Mutations in an antibody Fv against a bacterial FMN-binding protein

The target, a putative FMN-binding protein related to pyridoxamine 5'-phosphate oxidase, presents a site where acidic, basic and nonpolar side chains lie close together. A binder must cover the nonpolar surface while accommodating charges of both signs. Nothing here is assayed: all structures and effects on binding are model predictions.

Target sequence: MDLTDALTWAAKRKHGVLITIRSDGRPQSSDIVYGIRDGLFEISVTNGRAKTANMRRDPRVVLHLTDPATWSYVSFDARAELSESTKRAGDATSDLMVDYYAAVAGEPHPDLGEYRQAMADEGRLLVRLTPTGAVGQVH

Starting Fv: VH: QVQLQQSGSEMARPGASVKLPCKASGDKSTEAVDHWVKQRHGHGPEWIGNIWFLTGDTNYAEKFKNKVTLTVDRSSRTVYMHLSRLTSEDSAVYYCTRLLLEDYKSYWGQGTSLTVSS VL: DILMTQTPLSLPVSLGDQASISCRSSQNLVSINGNTNLEWYLQRPGQSPKLLIYKVSNRYSGVPDRFSGSGSGTDFTLKISRVEAEDLGIYYCFQSTFLPMTFGGGTKLEIK

Computed backbone of the complex, before any changes:
Amino acid sequence: MDLTDALTWAAKRKHGVLITIRSDGRPQSSDIVYGIRDGLFEISVTNGRAKTANMRRDPRVVLHLTDPATWSYVSFDARAELSESTKRAGDATSDLMVDYYAAVAGEPHPDLGEYRQAMADEGRLLVRLTPTGAVGQVH
Amino acid sequence: QVQLQQSGSEMARPGASVKLPCKASGDKSTEAVDHWVKQRHGHGPEWIGNIWFLTGDTNYAEKFKNKVTLTVDRSSRTVYMHLSRLTSEDSAVYYCTRLLLEDYKSYWGQGTSLTVSS
Amino acid sequence: DILMTQTPLSLPVSLGDQASISCRSSQNLVSINGNTNLEWYLQRPGQSPKLLIYKVSNRYSGVPDRFSGSGSGTDFTLKISRVEAEDLGIYYCFQSTFLPMTFGGGTKLEIK
């Protein structure tokens, strides 16, 4: 499937299943919300979760998108790159998280100070997925 | 720490519409999914649908697709359930419940008692 | 829709008894990713449901260790090792593996 066409289709959606590789080589699925900026998928994860640890160890992932209403799906092969965790409100990662929120929600967070502090409290970080291929069927 | 504030009681006439709020307080993150549950007196709970707070995307049980619309107002941190074409069958307690993504923390509102009567 | 069938409908007990509640689903609840999103709730009179158990067997934060969940596939069990007065109410199983999400019919735990 043409990667540009797949990304155009994916840009109309915000939900998917992220598949990461466990230390024993088994796949692990997680429901995620994503945005797309500059042809990259962006997702918010917390530092202490299994999907995050899996991607730190092995950056190969699959992002699977389904639209049952149109009998459509696209599965992306991608490589994950992780930011630093948010350590304090106002750090560079908190800036990334503010931009991520605006991209996904379509509007800025109504209280940026509170949001930045929440990102620090949760140890949130941005993951960018660089797609390398796509397979699927879109209608 | 997260609290879901619902109105306590709502009254409506048959054929009318009503808008039930669920306001989150104490939630510093907006990465949550909100579910709505109907419970008629003397009956078990029934899942209506959900809304993803950040994206506004919704899912509905088929029974409720033409009755219910869920919306989000991020500035007020409020999710609304809109019920239309009310009948006596819509008289129930309606709960909102929030699941925070990744933390598996679950919070329930106290419920709104809706009475639909002539 | 996945039908969730609970037995018994009513479970009279004395305080200190062991209690066991069954939940059966009309379909296997294991998703393609291997997760089983089967939950147990307690609803005390006049209150909203409270989460006890998630993903079959994990106790929710603050839930006493006298509560345990088990099962797989279509058959699930909630056990209470020693019933206390605060445990009385109606128990519901709930599946969120498949849409629409569905509750069981309930089991009332009450004093003999």

Numbering is sequential along each chain. Binder residues carry a VH or VL prefix, and unprefixed residues belong to the target. Each mutant is made from, and compared with, the working design, the best so far.

Mutant 1. VH L54N replaces a CDR-H2 leucine that rests against Tyr101 and Val104. In this binder, the mutation is predicted to reduce binding sharply, and it is discarded. No reliable complex emerges. A polar amide is probably a poor substitute for leucine on this nonpolar helical surface.

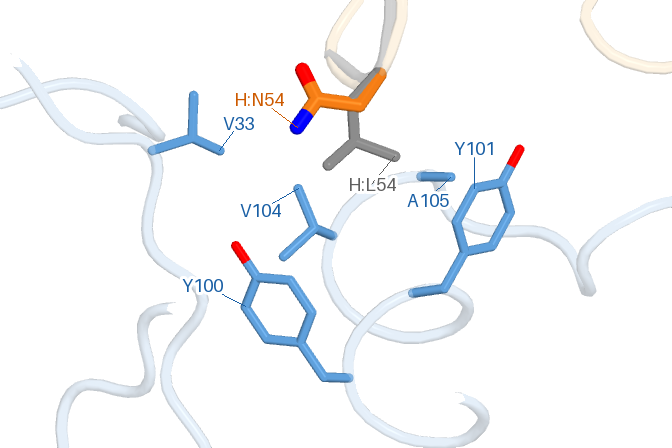
VH L54N near Tyr101 and Val104, with the designs superposed, the old side chain gray, the new one orange and target residues blue. Each close-up shows one of several predicted models, with close polar atoms joined by dashes; the discussion ignores those that don't recur across predictions.

Mutant 2. VL N33S+Y60H changes a CDR-L1 asparagine lying against Ser29 and a CDR-L2 tyrosine with no stable contact. In this variant, the modelled bond with the target is stronger, and it becomes the working design. VL Ser33 meets Ile19, VL His60 stays clear, and VH Glu102 gains a salt bridge to Arg124. The smaller serine may fit the strands better, although neither mutation is tested alone.

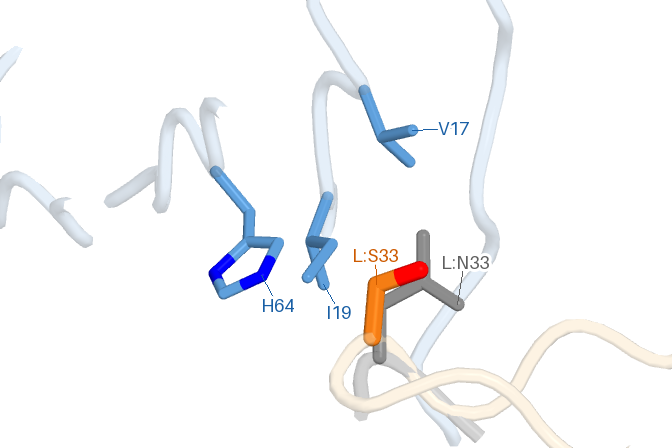
VL N33S near Val17, Ile19 and His64, with the designs superposed.

Mutant 3. VH E31W+W52L+D103W alters three CDRs. VH Glu31 bonds to Tyr100 and Arg124, VH Trp52 covers His15 and Val33, and VH Asp103 grazes Arg49. Should these mutations be made, recognition is expected to deteriorate greatly, so none is kept. The complex cannot be placed with confidence. Losing a salt bridge and an aromatic contact while adding bulk could explain this, but the contributions are inseparable.

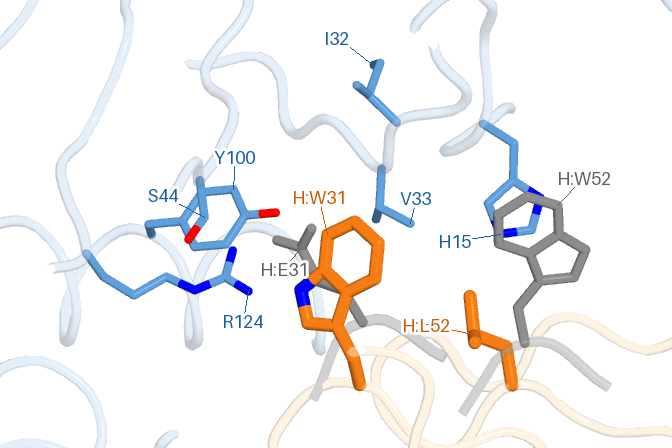
VH E31W+W52L near His15, Val33, Tyr100 and Arg124.

Mutant 4. VH E31Y on its own replaces the glutamate that hydrogen-bonds to Tyr100 and pairs with Arg124. The mutant should bind less avidly, by prediction, and is set aside. The tyrosine contacts Asp31, Ile32 and Val33 and bonds to the Ile32 backbone, while VH Trp52 loses Val33. The new packing apparently cannot compensate for the lost charge pair.

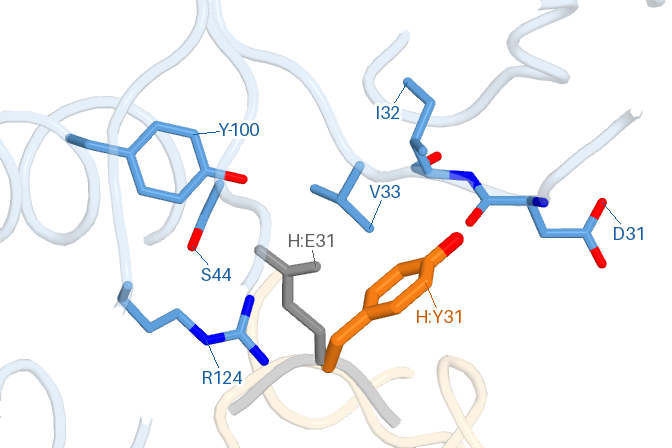
VH E31Y near Asp31, Ile32, Val33 and Arg124.

Mutant 5. VL I32S replaces a CDR-L1 isoleucine nestled against His64 and Tyr73. The mutation boosts predicted binding and is carried forward. The serine hydrogen-bonds to His64, suggesting that a small polar partner suits this imidazole better than a hydrocarbon does.

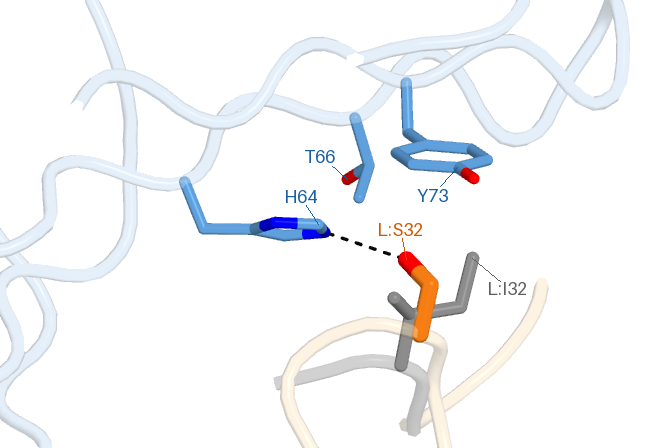
VL I32S near His64, Thr66 and Tyr73.

Mutant 6. VL S31G removes a CDR-L1 side chain with no persistent target contact. The computed association is stronger than in the working design, and the glycine is retained. It makes no contact itself, but VL Ser33 reaches Val17, and VL Lys55 and VH Glu102 bond to the backbones of Ser29 and Thr46, respectively. Hydrogen bonds to His15 and a salt bridge to Arg49 are lost. Glycine may let the loop settle differently.

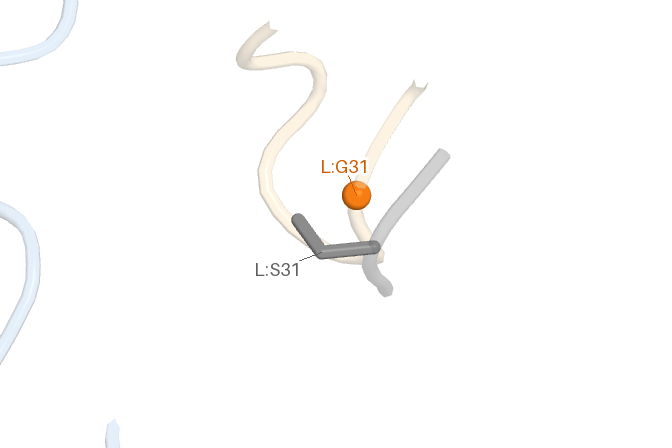
VL S31G, with no target residue close enough to draw.

Mutant 7. VH T30V replaces a CDR-H1 threonine that only brushes Tyr101. With this mutation, modelled recognition continues essentially unaltered, and the threonine stays. Valine sits against Tyr101, and VH Asp57 regains its bond to His15. Exchanging a hydroxyl for a methyl seems to matter little here.

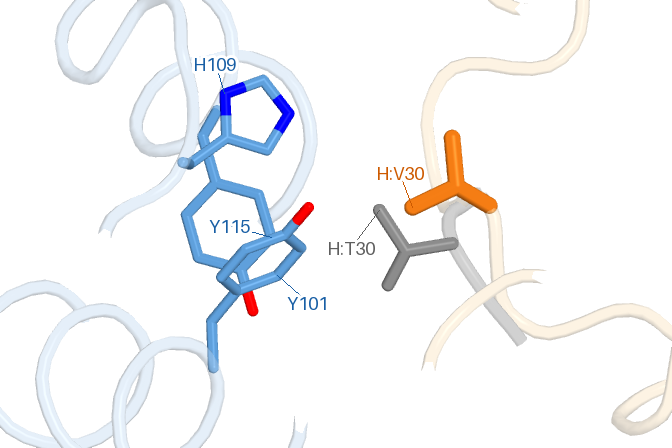
VH T30V near Tyr101, His109 and Tyr115.

Mutant 8. VH L101E+VL S33T changes a CDR-H3 leucine in marginal contact with Asp31, Val33 and Lys51, and the serine against Val17 and His64. The mutant is expected to bind far less avidly and is dropped. VH Glu101 lies close to Asp31, VH Asp27 approaches Glu122, and VL Thr33 adds a contact with Ile19. Repulsion between acids is a plausible cause, though the threonine may contribute.

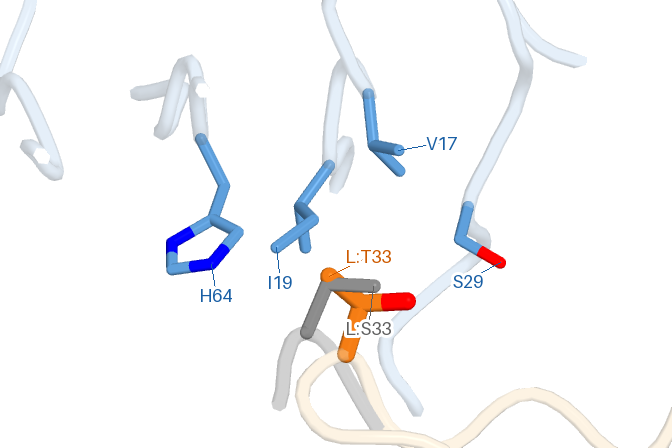
VL S33T near Val17, Ile19 and His64.

Mutant 9. VH D57K reverses a CDR-H2 charge at the edge of Lys14 and His15. This reduces predicted binding, and the aspartate is kept. The lysine lies against His15 and VH Thr55 gains contacts, but VL Ser32 and VL Ser33 both lose His64. A positive charge near Lys14 may shift the Fv at the expense of CDR-L1.

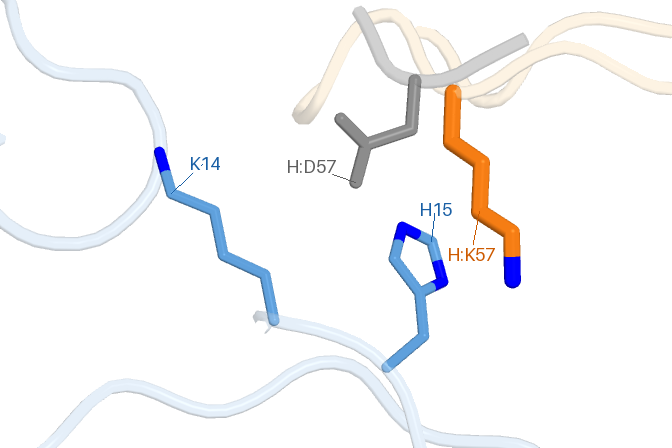
VH D57K near Lys14 and His15.

Mutant 10. VL S33I enlarges the serine that touches Val17 and His64. In this variant, the modelled bond with the target is weaker, so the serine remains. Isoleucine keeps both contacts and adds Ile19, and VH Glu102 pairs with Arg124. These contacts do not explain the decline, although a preference for a small residue would fit every variant at this position.

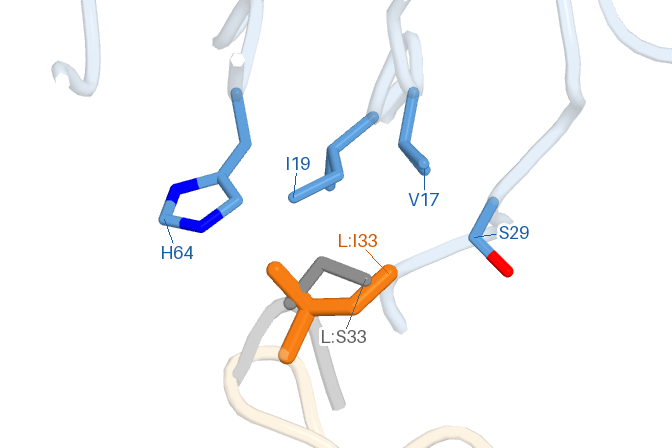
VL S33I near Val17, Ile19 and His64.

Mutant 11. VH K28H+E31Q+D103T replaces a lysine resting on Ala118 and two acids paired with Arg124 and Arg49, respectively. Should all three be changed, recognition is predicted to deteriorate, and they are not adopted. VH His28 bonds to Glu114, VH Gln31 bonds to the Ser44 backbone, and VH Thr103 hardly reaches Arg49. The new hydrogen bonds probably fail to offset two lost salt bridges.

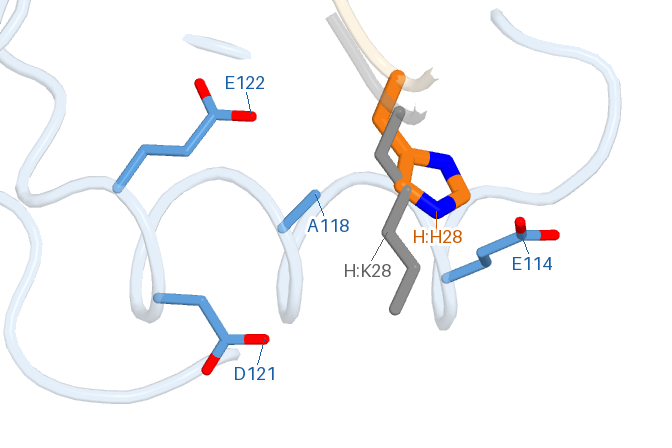
VH K28H near Glu114 and Ala118.

Mutant 12. VH T30P+F53Y+VL N35T changes a threonine skimming Tyr101, a CDR-H2 phenylalanine without a lasting contact, and a CDR-L1 asparagine just reaching Ser29. The mutant is expected to bind more avidly and becomes the working design. VL Thr35 hydrogen-bonds to Ser29, VH Pro30 grazes His109, and VH Tyr53 stays clear. VH Asp57 also bonds to His15. The hydrogen bonds or a stiffer CDR-H1 may help, but no mutation is isolated.

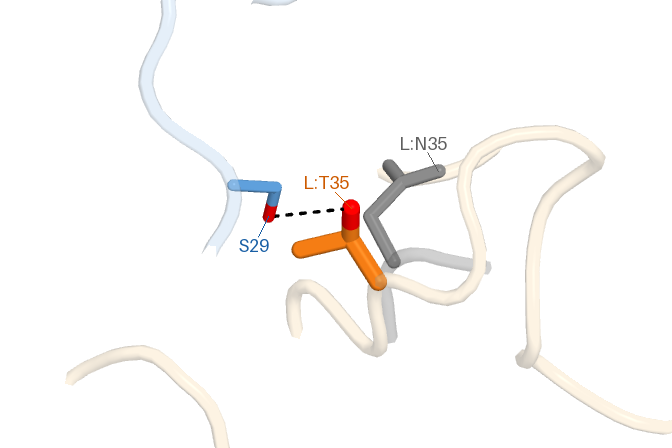
VL N35T near Ser29.

Mutant 13. VH D103I+VL S32N replaces an aspartate at the fringe of Arg49 and the serine bonded to His64. The pair lowers computed binding and is discarded. VH Ile103 leans on Arg49, VL Asn32 scarcely meets His64, and VL Thr35 loses its bond to Ser29. The two missing hydrogen bonds may be responsible, as may the lost acid beside Arg49.

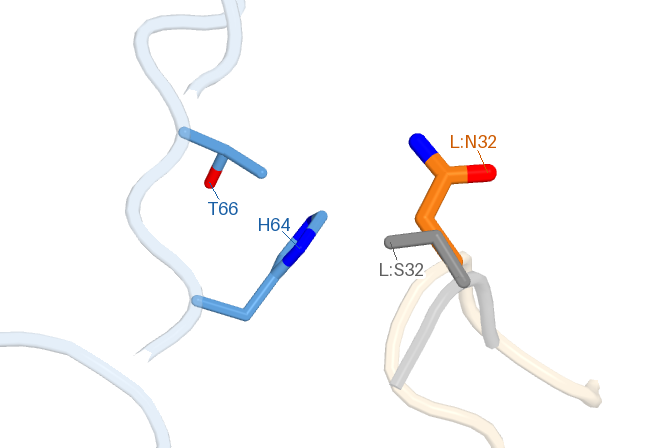
VL S32N near His64 and Thr66.

Mutant 14. VH S29R+P30L changes a CDR-H1 serine that contacts Tyr115 and bonds to Glu122, and the proline near His109. The predicted association is much weaker, and the working design stands. VH Arg29 pairs with Glu122 but approaches Arg124, which loses its salt bridge to VH Glu31. VH Leu30 contacts His109 and Pro110. Disruption around Arg124 is a likely cause, though losing proline may also count.

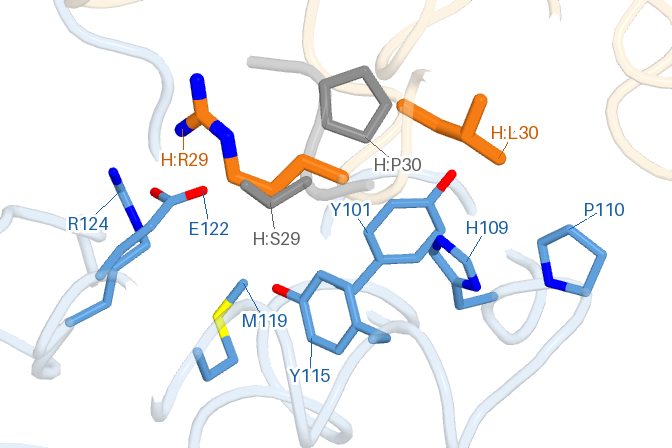
VH S29R+P30L near His109, Pro110, Glu122 and Arg124.

The best design overall is mutant 12, which carries VH T30P+F53Y and VL S31G+I32S+N33S+N35T+Y60H. It is predicted to bind far better than the starting Fv, with a confidently modelled interface.

Final Fv: VH: QVQLQQSGSEMARPGASVKLPCKASGDKSPEAVDHWVKQRHGHGPEWIGNIWYLTGDTNYAEKFKNKVTLTVDRSSRTVYMHLSRLTSEDSAVYYCTRLLLEDYKSYWGQGTSLTVSS VL: DILMTQTPLSLPVSLGDQASISCRSSQNLVGSSGTTNLEWYLQRPGQSPKLLIYKVSNRHSGVPDRFSGSGSGTDFTLKISRVEAEDLGIYYCFQSTFLPMTFGGGTKLEIK

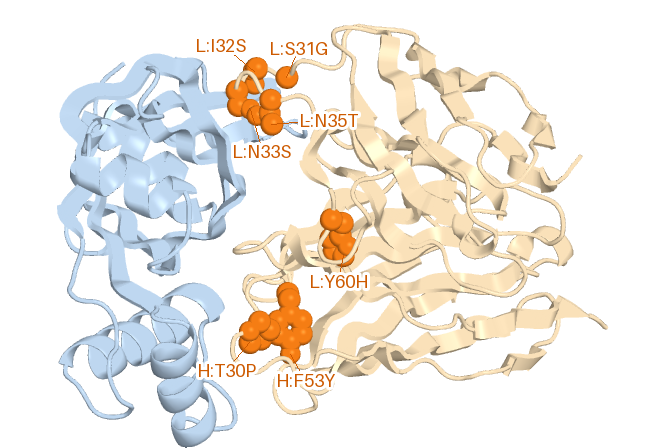
The final complex, with the target pale blue, the binder pale orange and side chains that differ from the start as orange spheres.

For this target, the predictions favor nonpolar cover of Tyr101 and Val104 by VH Leu54, and an acid at VH 31 facing Arg124. The modelled interface also rests on VH Trp52 against His15 and Val33, VH Glu102 at Thr46 and Lys51, and framework VH Arg74 and VH Arg77 paired with Glu107 and Glu114, although none of these is varied alone. In CDR-L1, small residues are favored: glycine at VL 31, serine at VL 32 for His64, serine at VL 33 against Val17 and, less certainly, threonine at VL 35 for Ser29. The predictions argue against a polar amide at VH 54, an aromatic ring at VH 31, lysine at VH 57 and a bulky branched residue at VL 33. Combined mutants further caution against placing an acid beside Asp31 or a base beside Arg124.